# Mutating a nanobody against a nucleotidyltransferase

The site on this nucleotidyltransferase poses a mixed chemical problem. Its helices carry flexible, charged side chains that are costly to strip of water, while an adjoining loop sets aromatic rings beside an aspartate. A nanobody must accommodate both surfaces at once. All structures and binding effects described here are computed, not measured.

Target sequence: MKEDSVYLNHILDSIKNVFSDTKNFTLEKFLGNRQVKDAVTRNVEIIGEAVKRLSKETQQDYSDVPWQKIARTRDMLIHHYFDVDDQQLWKIVEDDLPKLKVSIEKILNKNI

Starting nanobody: QVQLQESGGGLVQAGGSLRLSCAAAGRTSSIYAIGWFRQAPGKEREFVGTMNLDYDSTYYADSVKGRFIISRDNAKNTVYLQMNSLKPEDTAVYYCAALGFDEEDMTVSQYWGQGTQVTVSS

Structure prediction before any mutation:
């Protein structure tokens, strides 16, 4: 759907922001930098919100992407009783976001 | 849609150990995080620790780190809090809590158990 392109581009832009903010970072640098941690957290929240707005058709057509897991990570981040492990947040940056970027680019190139 | 029930509380001497259980019923497949919280008389409820089921990771408050361990049964409907090297300041009502995710409307619900008393005597 045309609205899906908007949300897919929001996801892609937010991933690119995370990569820019964490460029040349190690885990140790990340753990010691509250501003970067806050920025990464905000962008992961934006990603999850955009995923929630994607059509069910797009989510089903690209079911290899863990859309529900991505969406509920956002909700985990905003619940004040359940803390997010900063090391796990870094693993999302290191491992999950690059895979997601590839998937989003593939979807956008197929003319949704 | 999710019901949580704690058990295993009781009286234990300082330095001892106790294992709490949190049994989940209902739409348990929706649960993606489980946490333990505690409340001493006249104090605010405080965070003890969480288990994130998406990443198989745990996180603990500094006051219990290294002494308390969260684990789950292979049956998948029960989460445990192993409490070791207990101190009188660990005396509290312990609550199990969970976050459930509805995949159809992508909403999160928070569920709480009724609590179980842990008393640590000197």
């Amino acid at each position: 759907m045309k609205e899906d392109s908007v949300y897919l581009n929001h996801i892609l832009d937010s991933i690119k922001n995370v990569f820019s903010d964490t460029k040349n970072f190690t885990l140790e640098k990340f753990l010691g930098n509250r501003q970067v941690k806050d920025a990464v957290t905000r962008n992961v929240e934006i990603i999850g919100e955009a995923v929630k707005r994607l059509s069910k058709e797009t989510q089903q057509d690209y079911s290899d992407v863990p859309w529900q897991k991505i969406a509920r990570t956002r909700d985990m981040l905003i619940h004040h009783y359940f803390d997010v492990d900063d090391q796990q947040l870094w693993k999302i940056v290191e491992d999950d976001l690059p895979k997601l970027k590839v998937s989003i680019e593939k979807i956008l190139n197929k003319n949704i | 849609q999710v019901q949580l029930q704690e058990s295993g509380g009781g009286l234990v001497q300082a330095g001892g150990s106790l294992r709490l259980s949190c049994a989940a019923a209902g739409r348990t497949s929706s649960i993606y995080a489980i946490g333990w919280f505690r409340q001493a008389p006249g104090k605010e409820r405080e965070f003890v620790g969480t288990m994130n089921l998406d990443y198989d990771s745990t996180y603990y408050a500094d006051s219990v780190k290294g002494r308390f361990i969260i684990s789950r049964d292979n049956a998948k409907n029960t989460v445990y809090l192993q409490m070791n090297s207990l101190k009188p300041e660990d005396t509290a009502v312990y609550y199990c809590a969970a976050l459930g995710f509805d995949e159809e409307d992508m909403t999160v619900s928070q569920y709480w158990g009724q609590g179980t008393q842990v008393t640590v005597s000197s």

Numbering is sequential along each chain rather than by an antibody scheme. Residues belong to the binder unless assigned to the target.

## Round 1: Met106His

Met106His is modeled first, and it appears to impair binding severely. Met106, in CDR3, lies against target Lys52, Gln68 and Ala71 and has a backbone hydrogen bond with that lysine. The variant has no reliable pose, perhaps because a rigid, polar ring cannot follow this surface as methionine does.

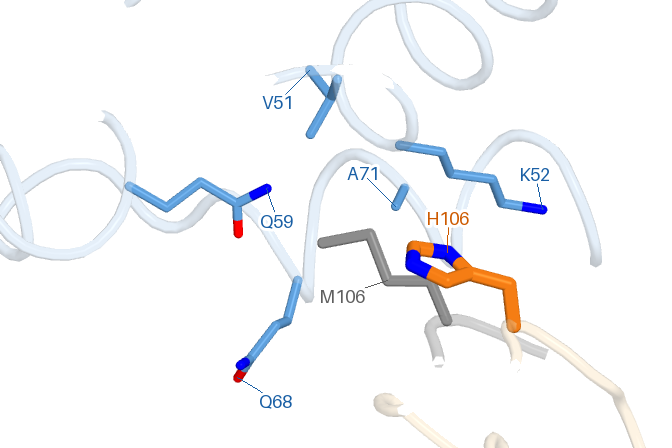
Met106His near target Val51, Lys52, Gln59, Gln68 and Ala71, with the old side chain gray, the new one orange and target residues blue. Each close-up shows one of several predicted models, with close polar atoms joined by dashes; a bond that most other predictions lack is treated as absent in the text.

## Round 2: Gly35Asn+Ser57Asp

For Gly35Asn+Ser57Asp, predicted affinity is down. Gly35 in CDR1 only grazes target Phe82, as Ser57 in CDR2 does target Gln88. The variant cannot be placed with confidence, and this round does not separate the two mutations.

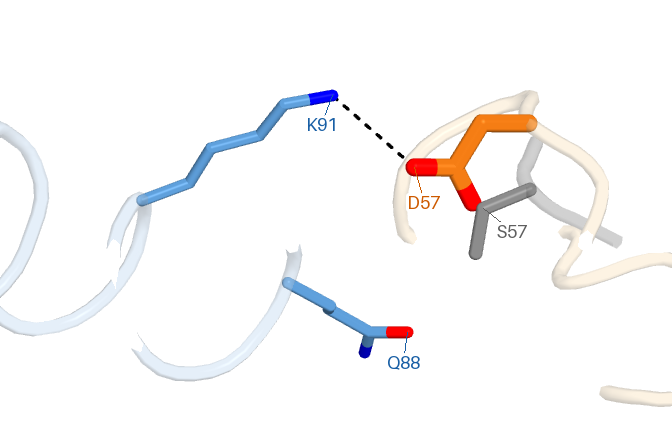
Ser57Asp near target Gln88 and Lys91.

## Round 3: Gly35Asn

On its own, Gly35Asn seems to hurt predicted binding badly. No dependable pose emerges, possibly because the amide adds polarity and bulk in a tight space beside target Phe82. This mutation could account for the previous loss without any harm from Ser57Asp. The starting design stays in place.

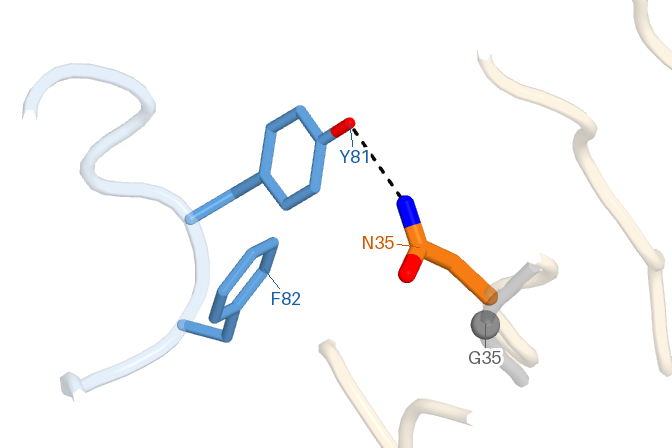
Gly35Asn near target Tyr81 and Phe82.

## Round 4: Tyr32Lys+Tyr59His

Relative to the best design so far, Tyr32Lys+Tyr59His is predicted to bind far worse. Tyr32 in CDR1 rests on target Arg72 and Met76, while Tyr59 in CDR2 brushes target Asp83. The pose becomes uncertain. Repulsion between lysine and arginine is plausible, although neither mutation is isolated.

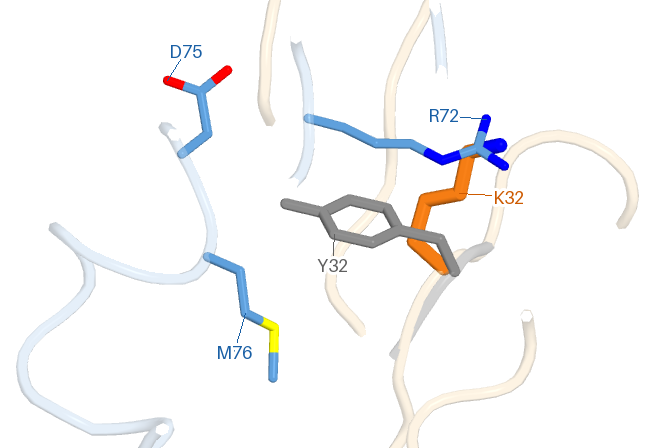
Tyr32Lys, laid onto the earlier design's pose, near target Arg72, Asp75 and Met76.

## Round 5: Tyr32Phe

Tyr32Phe yields a binder expected to grip the target much more firmly. The ring still meets target Arg72 and Met76. Phe47 gains contact with target Asp83, and Leu99 with target Met76 and Tyr81, which lose their contacts with binder Ala33 and Phe37, respectively. Removing the hydroxyl may avoid burying an unpaired polar group and let the interface settle differently. This becomes the best design so far.

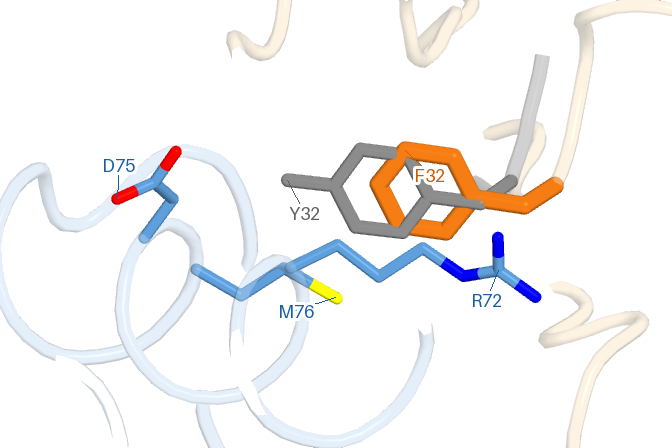
Tyr32Phe near target Arg72, Asp75 and Met76.

## Round 6: Tyr55Met+Leu99Tyr

When modeled, Tyr55Met+Leu99Tyr appears to impair binding greatly. Tyr55 in CDR2 contacts target Lys69, Gln88 and Ile92 and hydrogen-bonds to target Asp96. Leu99 in CDR3 sits among target Met76, Tyr81 and Phe82. The variant has no trustworthy pose, and either mutation could be responsible.

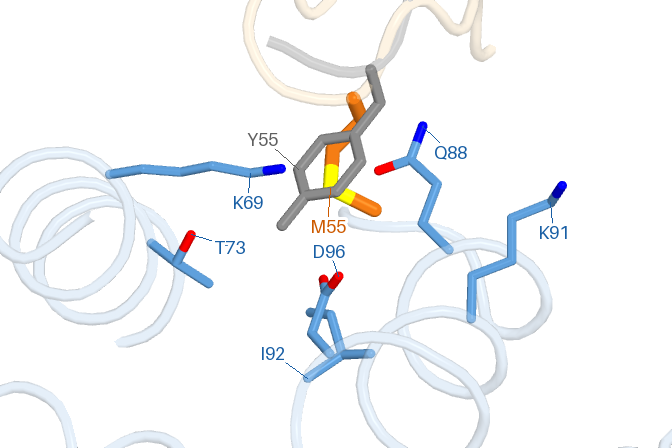
Tyr55Met near target Lys69, Thr73, Gln88, Lys91, Ile92 and Asp96.

## Round 7: Phe32Glu

For Phe32Glu, predicted affinity is sharply down. Glutamate could in principle pair with target Arg72, yet no convincing pose results. The position seems to need a nonpolar face against that arginine and target Met76 more than a complementary charge.

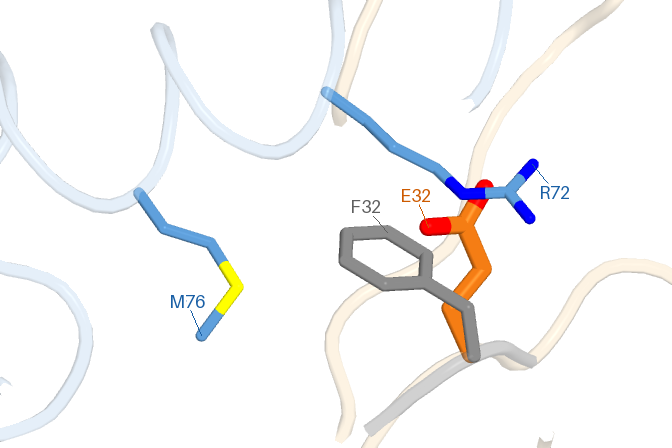
Phe32Glu, laid onto the earlier design's pose, near target Arg72 and Met76.

## Round 8: Phe101Asn

Phe101Asn seems to hurt computed binding greatly. The CDR3 ring lies against target Gln68 and Arg72, and asparagine instead hydrogen-bonds to both. Packing also shifts elsewhere, with Leu99 losing target Tyr81 and Phe37 regaining it. The new bonds probably do little more than replace bonds to water, leaving the lost ring surface uncompensated.

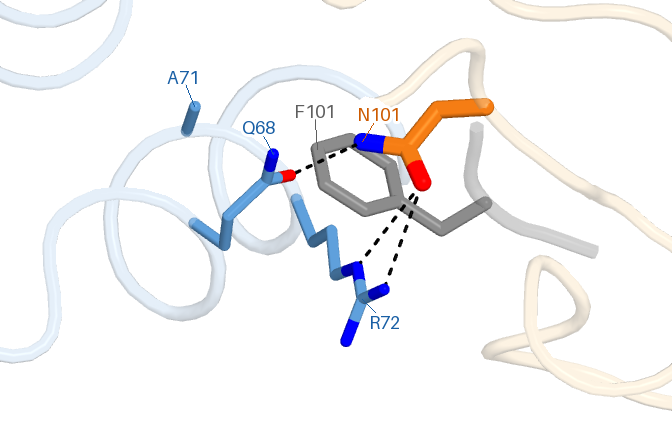
Phe101Asn near target Gln68, Ala71 and Arg72.

## Round 9: Tyr55Thr

Compared with the best design so far, Tyr55Thr is predicted to bind worse. Threonine holds none of tyrosine's contacts, presumably for lack of reach, and Asp54 loses target Lys69. A new contact between Phe101 and target Ala71 and a backbone hydrogen bond between Val108 and target Asp75 do not compensate.

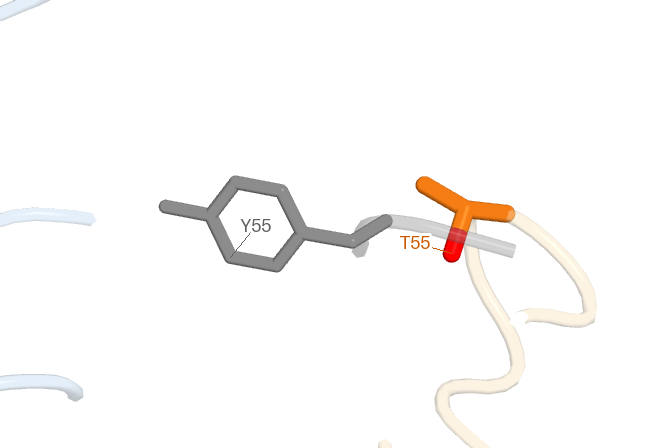
Tyr55Thr, with the old binder laid onto the new pose and no target residue close enough to draw.

## Round 10: Tyr55Pro

Tyr55Pro gives a binder expected to hold the target less firmly. Like threonine, proline makes no lasting contact. Asp54 again loses target Lys69, and Met106 loses target Gln68, despite gains elsewhere. The similar outcomes point more to the missing tyrosine than to proline's backbone constraint.

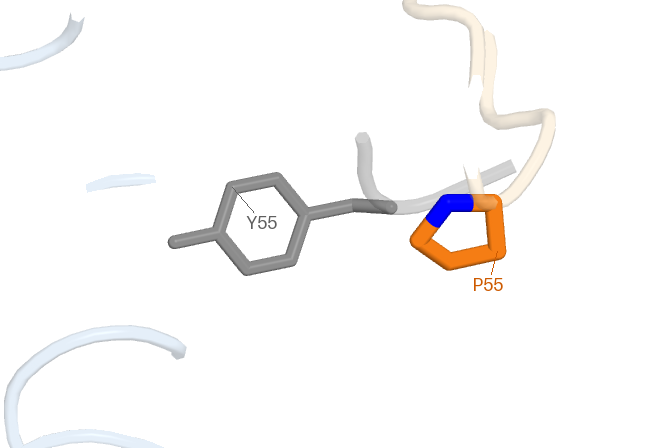
Tyr55Pro, with the old binder laid onto the new pose and no target residue near enough to show.

## Round 11: Asn52Leu+Val108Ile

The modeled pair Asn52Leu+Val108Ile appears to enhance binding. Asn52 in CDR2 scarcely reaches target Met76, whereas leucine settles against target Met76 and Gln88, plausibly a better match for the nonpolar methionine. In CDR3, Ile108 keeps valine's contacts with target Asp75 and Tyr81 but not Arg72.

Thr50 and Tyr59 gain hydrogen bonds to the backbone of target Phe82, and Tyr59 also to that of target Val84. Phe32 loses target Met76, Tyr55 loses target Ile92, and Tyr59 loses target Asp85. Both mutations are carried forward, although this round cannot divide the credit.

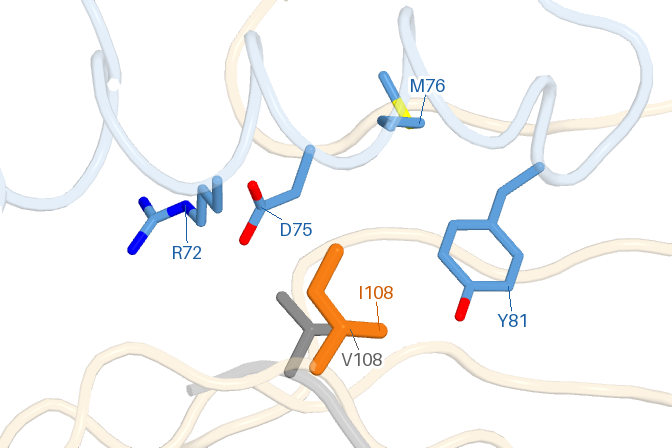
Val108Ile near target Arg72, Asp75, Met76 and Tyr81.

## Round 12: Ile108Phe

With Ile108Phe, computed affinity falls steeply. Isoleucine fits against target Asp75 and Tyr81, while the variant has no reliable placement. The ring is probably too large for this space.

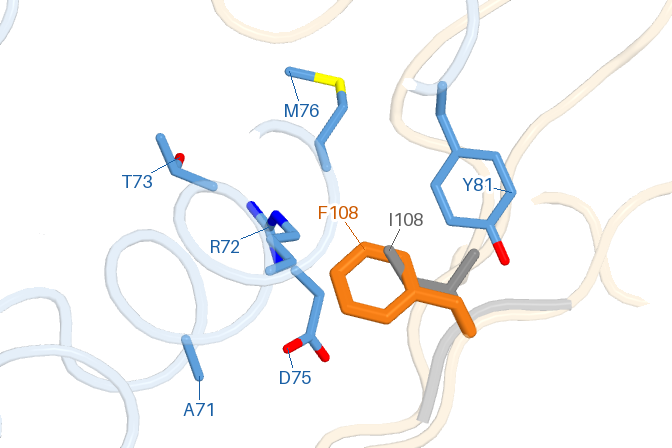
Ile108Phe, laid onto the earlier design's pose, near target Arg72, Asp75, Met76 and Tyr81.

## Round 13: Asp54Ser

Asp54Ser seems to weaken predicted binding severely. Asp54 in CDR2 touches target Lys69 and forms a salt bridge with target Arg72. Serine leaves the pose unresolved, suggesting that this basic patch needs a negative partner.

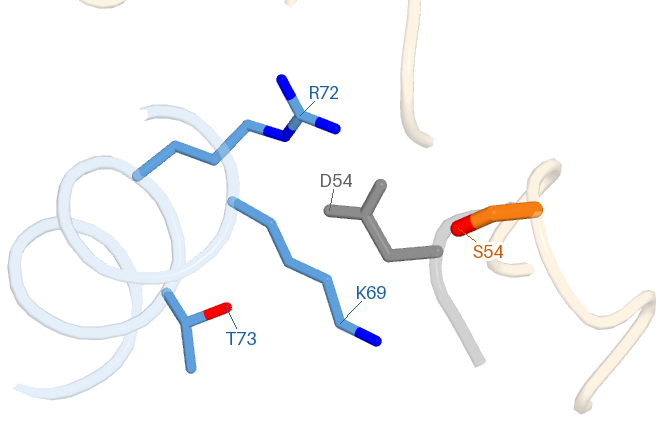
Asp54Ser, laid onto the earlier design's pose, near target Lys69, Arg72 and Thr73.

## Round 14: Gly35Leu+Ala97Gly

Against the best design so far, Gly35Leu+Ala97Gly is predicted to bind worse. Leu35 gains packing with target Phe82 as position 97 in CDR3 gives it up. Ala33 also loses that ring, and Thr50 its hydrogen bond, although Leu52 now reaches it. Moving bulk across the pocket may disturb the ring's seating, but the individual effects are unknown.

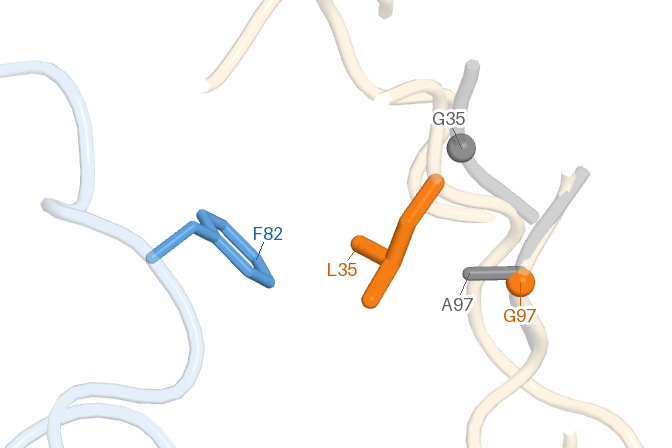
Gly35Leu+Ala97Gly around target Phe82.

## Round 15: Leu99Tyr

Leu99Tyr yields a binder expected to grip far less firmly. Leucine contacts target Met76, Tyr81 and Phe82 together, and tyrosine gives no credible pose. Its length and hydroxyl probably suit this hydrophobic cluster poorly, which may also contribute to the loss in round 6.

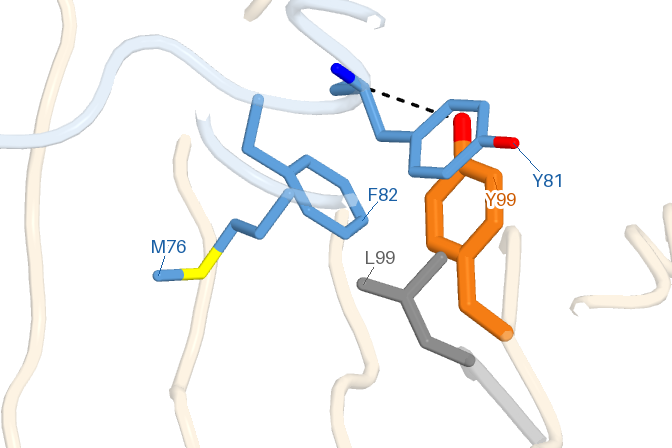
Leu99Tyr near target Met76, Tyr81 and Phe82.

## Round 16: Ile108Val

When modeled, the reversion Ile108Val appears to leave binding about the same. Valine retains target Asp75 and Tyr81 and recovers target Arg72, while Tyr55 regains target Ile92. This implies that Asn52Leu supplies most of the gain in round 11. The best design so far keeps Ile108.

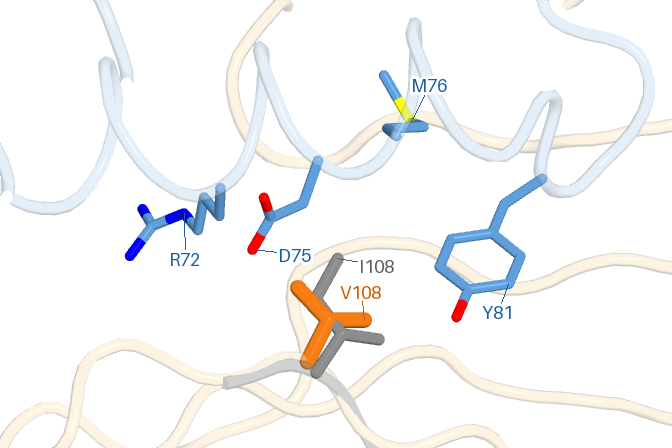
Ile108Val near target Arg72, Asp75, Met76 and Tyr81.

## Round 17: Tyr55Glu+Tyr59Trp

For Tyr55Glu+Tyr59Trp, predicted affinity is far lower. In the best design so far, Tyr55 contacts target Lys69 and Thr73, hydrogen-bonding to the latter, and Tyr59 lies along target Phe82, Asp83 and Val84. Neither replacement stays in contact. Tryptophan lacks the hydroxyl that probably ties Tyr59 to the loop backbone, but either loss could matter.

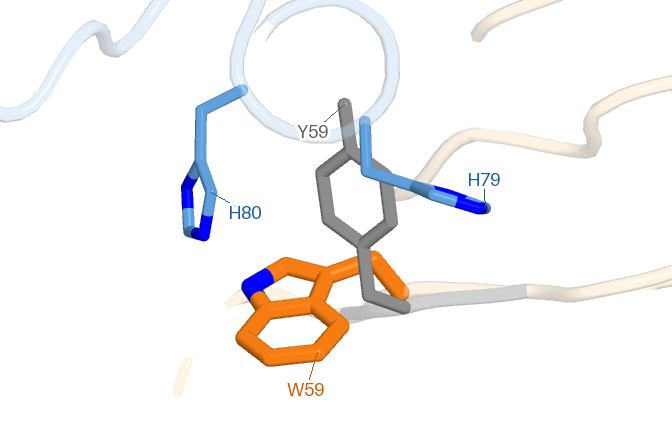
Tyr59Trp, with the old binder laid onto the new pose, near target His79 and His80.

## Round 18: Tyr55His

Tyr55His seems to hurt predicted binding badly. No secure pose remains, so aromatic character alone appears insufficient. The shorter ring may be unable both to cover target Lys69 and to hydrogen-bond to target Thr73.

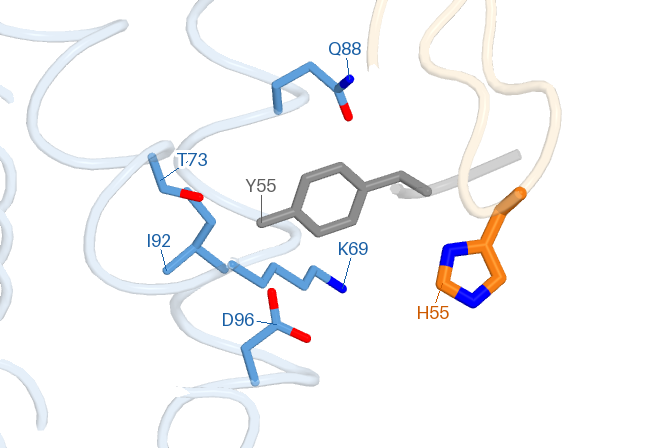
Tyr55His near target Lys69, Thr73, Gln88, Ile92 and Asp96.

## Round 19: Tyr55Ser

Relative to the best design so far, Tyr55Ser is predicted to bind far worse. Serine retains a hydroxyl, yet the pose is again uncertain. Tyrosine's ring probably both supplies packing and carries the hydroxyl far enough to reach target Thr73.

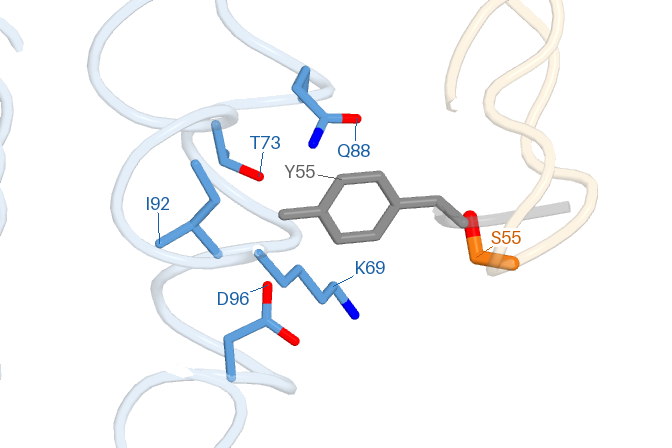
Tyr55Ser near target Lys69, Thr73, Gln88, Ile92 and Asp96.

## The resulting design

The overall best design carries Tyr32Phe+Asn52Leu+Val108Ile. It is predicted to bind far better than the start, with moderate confidence in the modeled interface.

Final sequence: QVQLQESGGGLVQAGGSLRLSCAAAGRTSSIFAIGWFRQAPGKEREFVGTMLLDYDSTYYADSVKGRFIISRDNAKNTVYLQMNSLKPEDTAVYYCAALGFDEEDMTISQYWGQGTQVTVSS

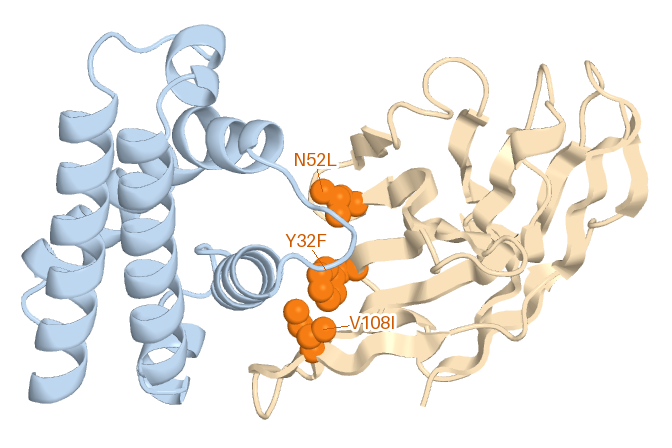
The final complex, with the target pale blue, the binder pale orange and the side chains of Tyr32Phe+Asn52Leu+Val108Ile as orange spheres.

## What this target wants from a binder

The predictions favor a close, largely nonpolar fit around target Met76, Tyr81 and Phe82. Binder Ala33, Ala97, Leu99 and framework Phe37 and Phe47 surround the Phe82 ring, Leu52 covers the methionine, and either valine or isoleucine serves at 108. Thr50 and Tyr59 add hydrogen bonds to the target loop's backbone.

Along the helices, the predictions favor phenylalanine at 32 and 101 against target Arg72, with Asp54 supplying the countercharge. They also favor flexible Met106 beside target Lys52, and Tyr55, which no tested replacement matches. They disfavor glutamate at 32, asparagine at 35 or 101, histidine at 106, loss of the acid at 54, and aromatic bulk at 99 or 108.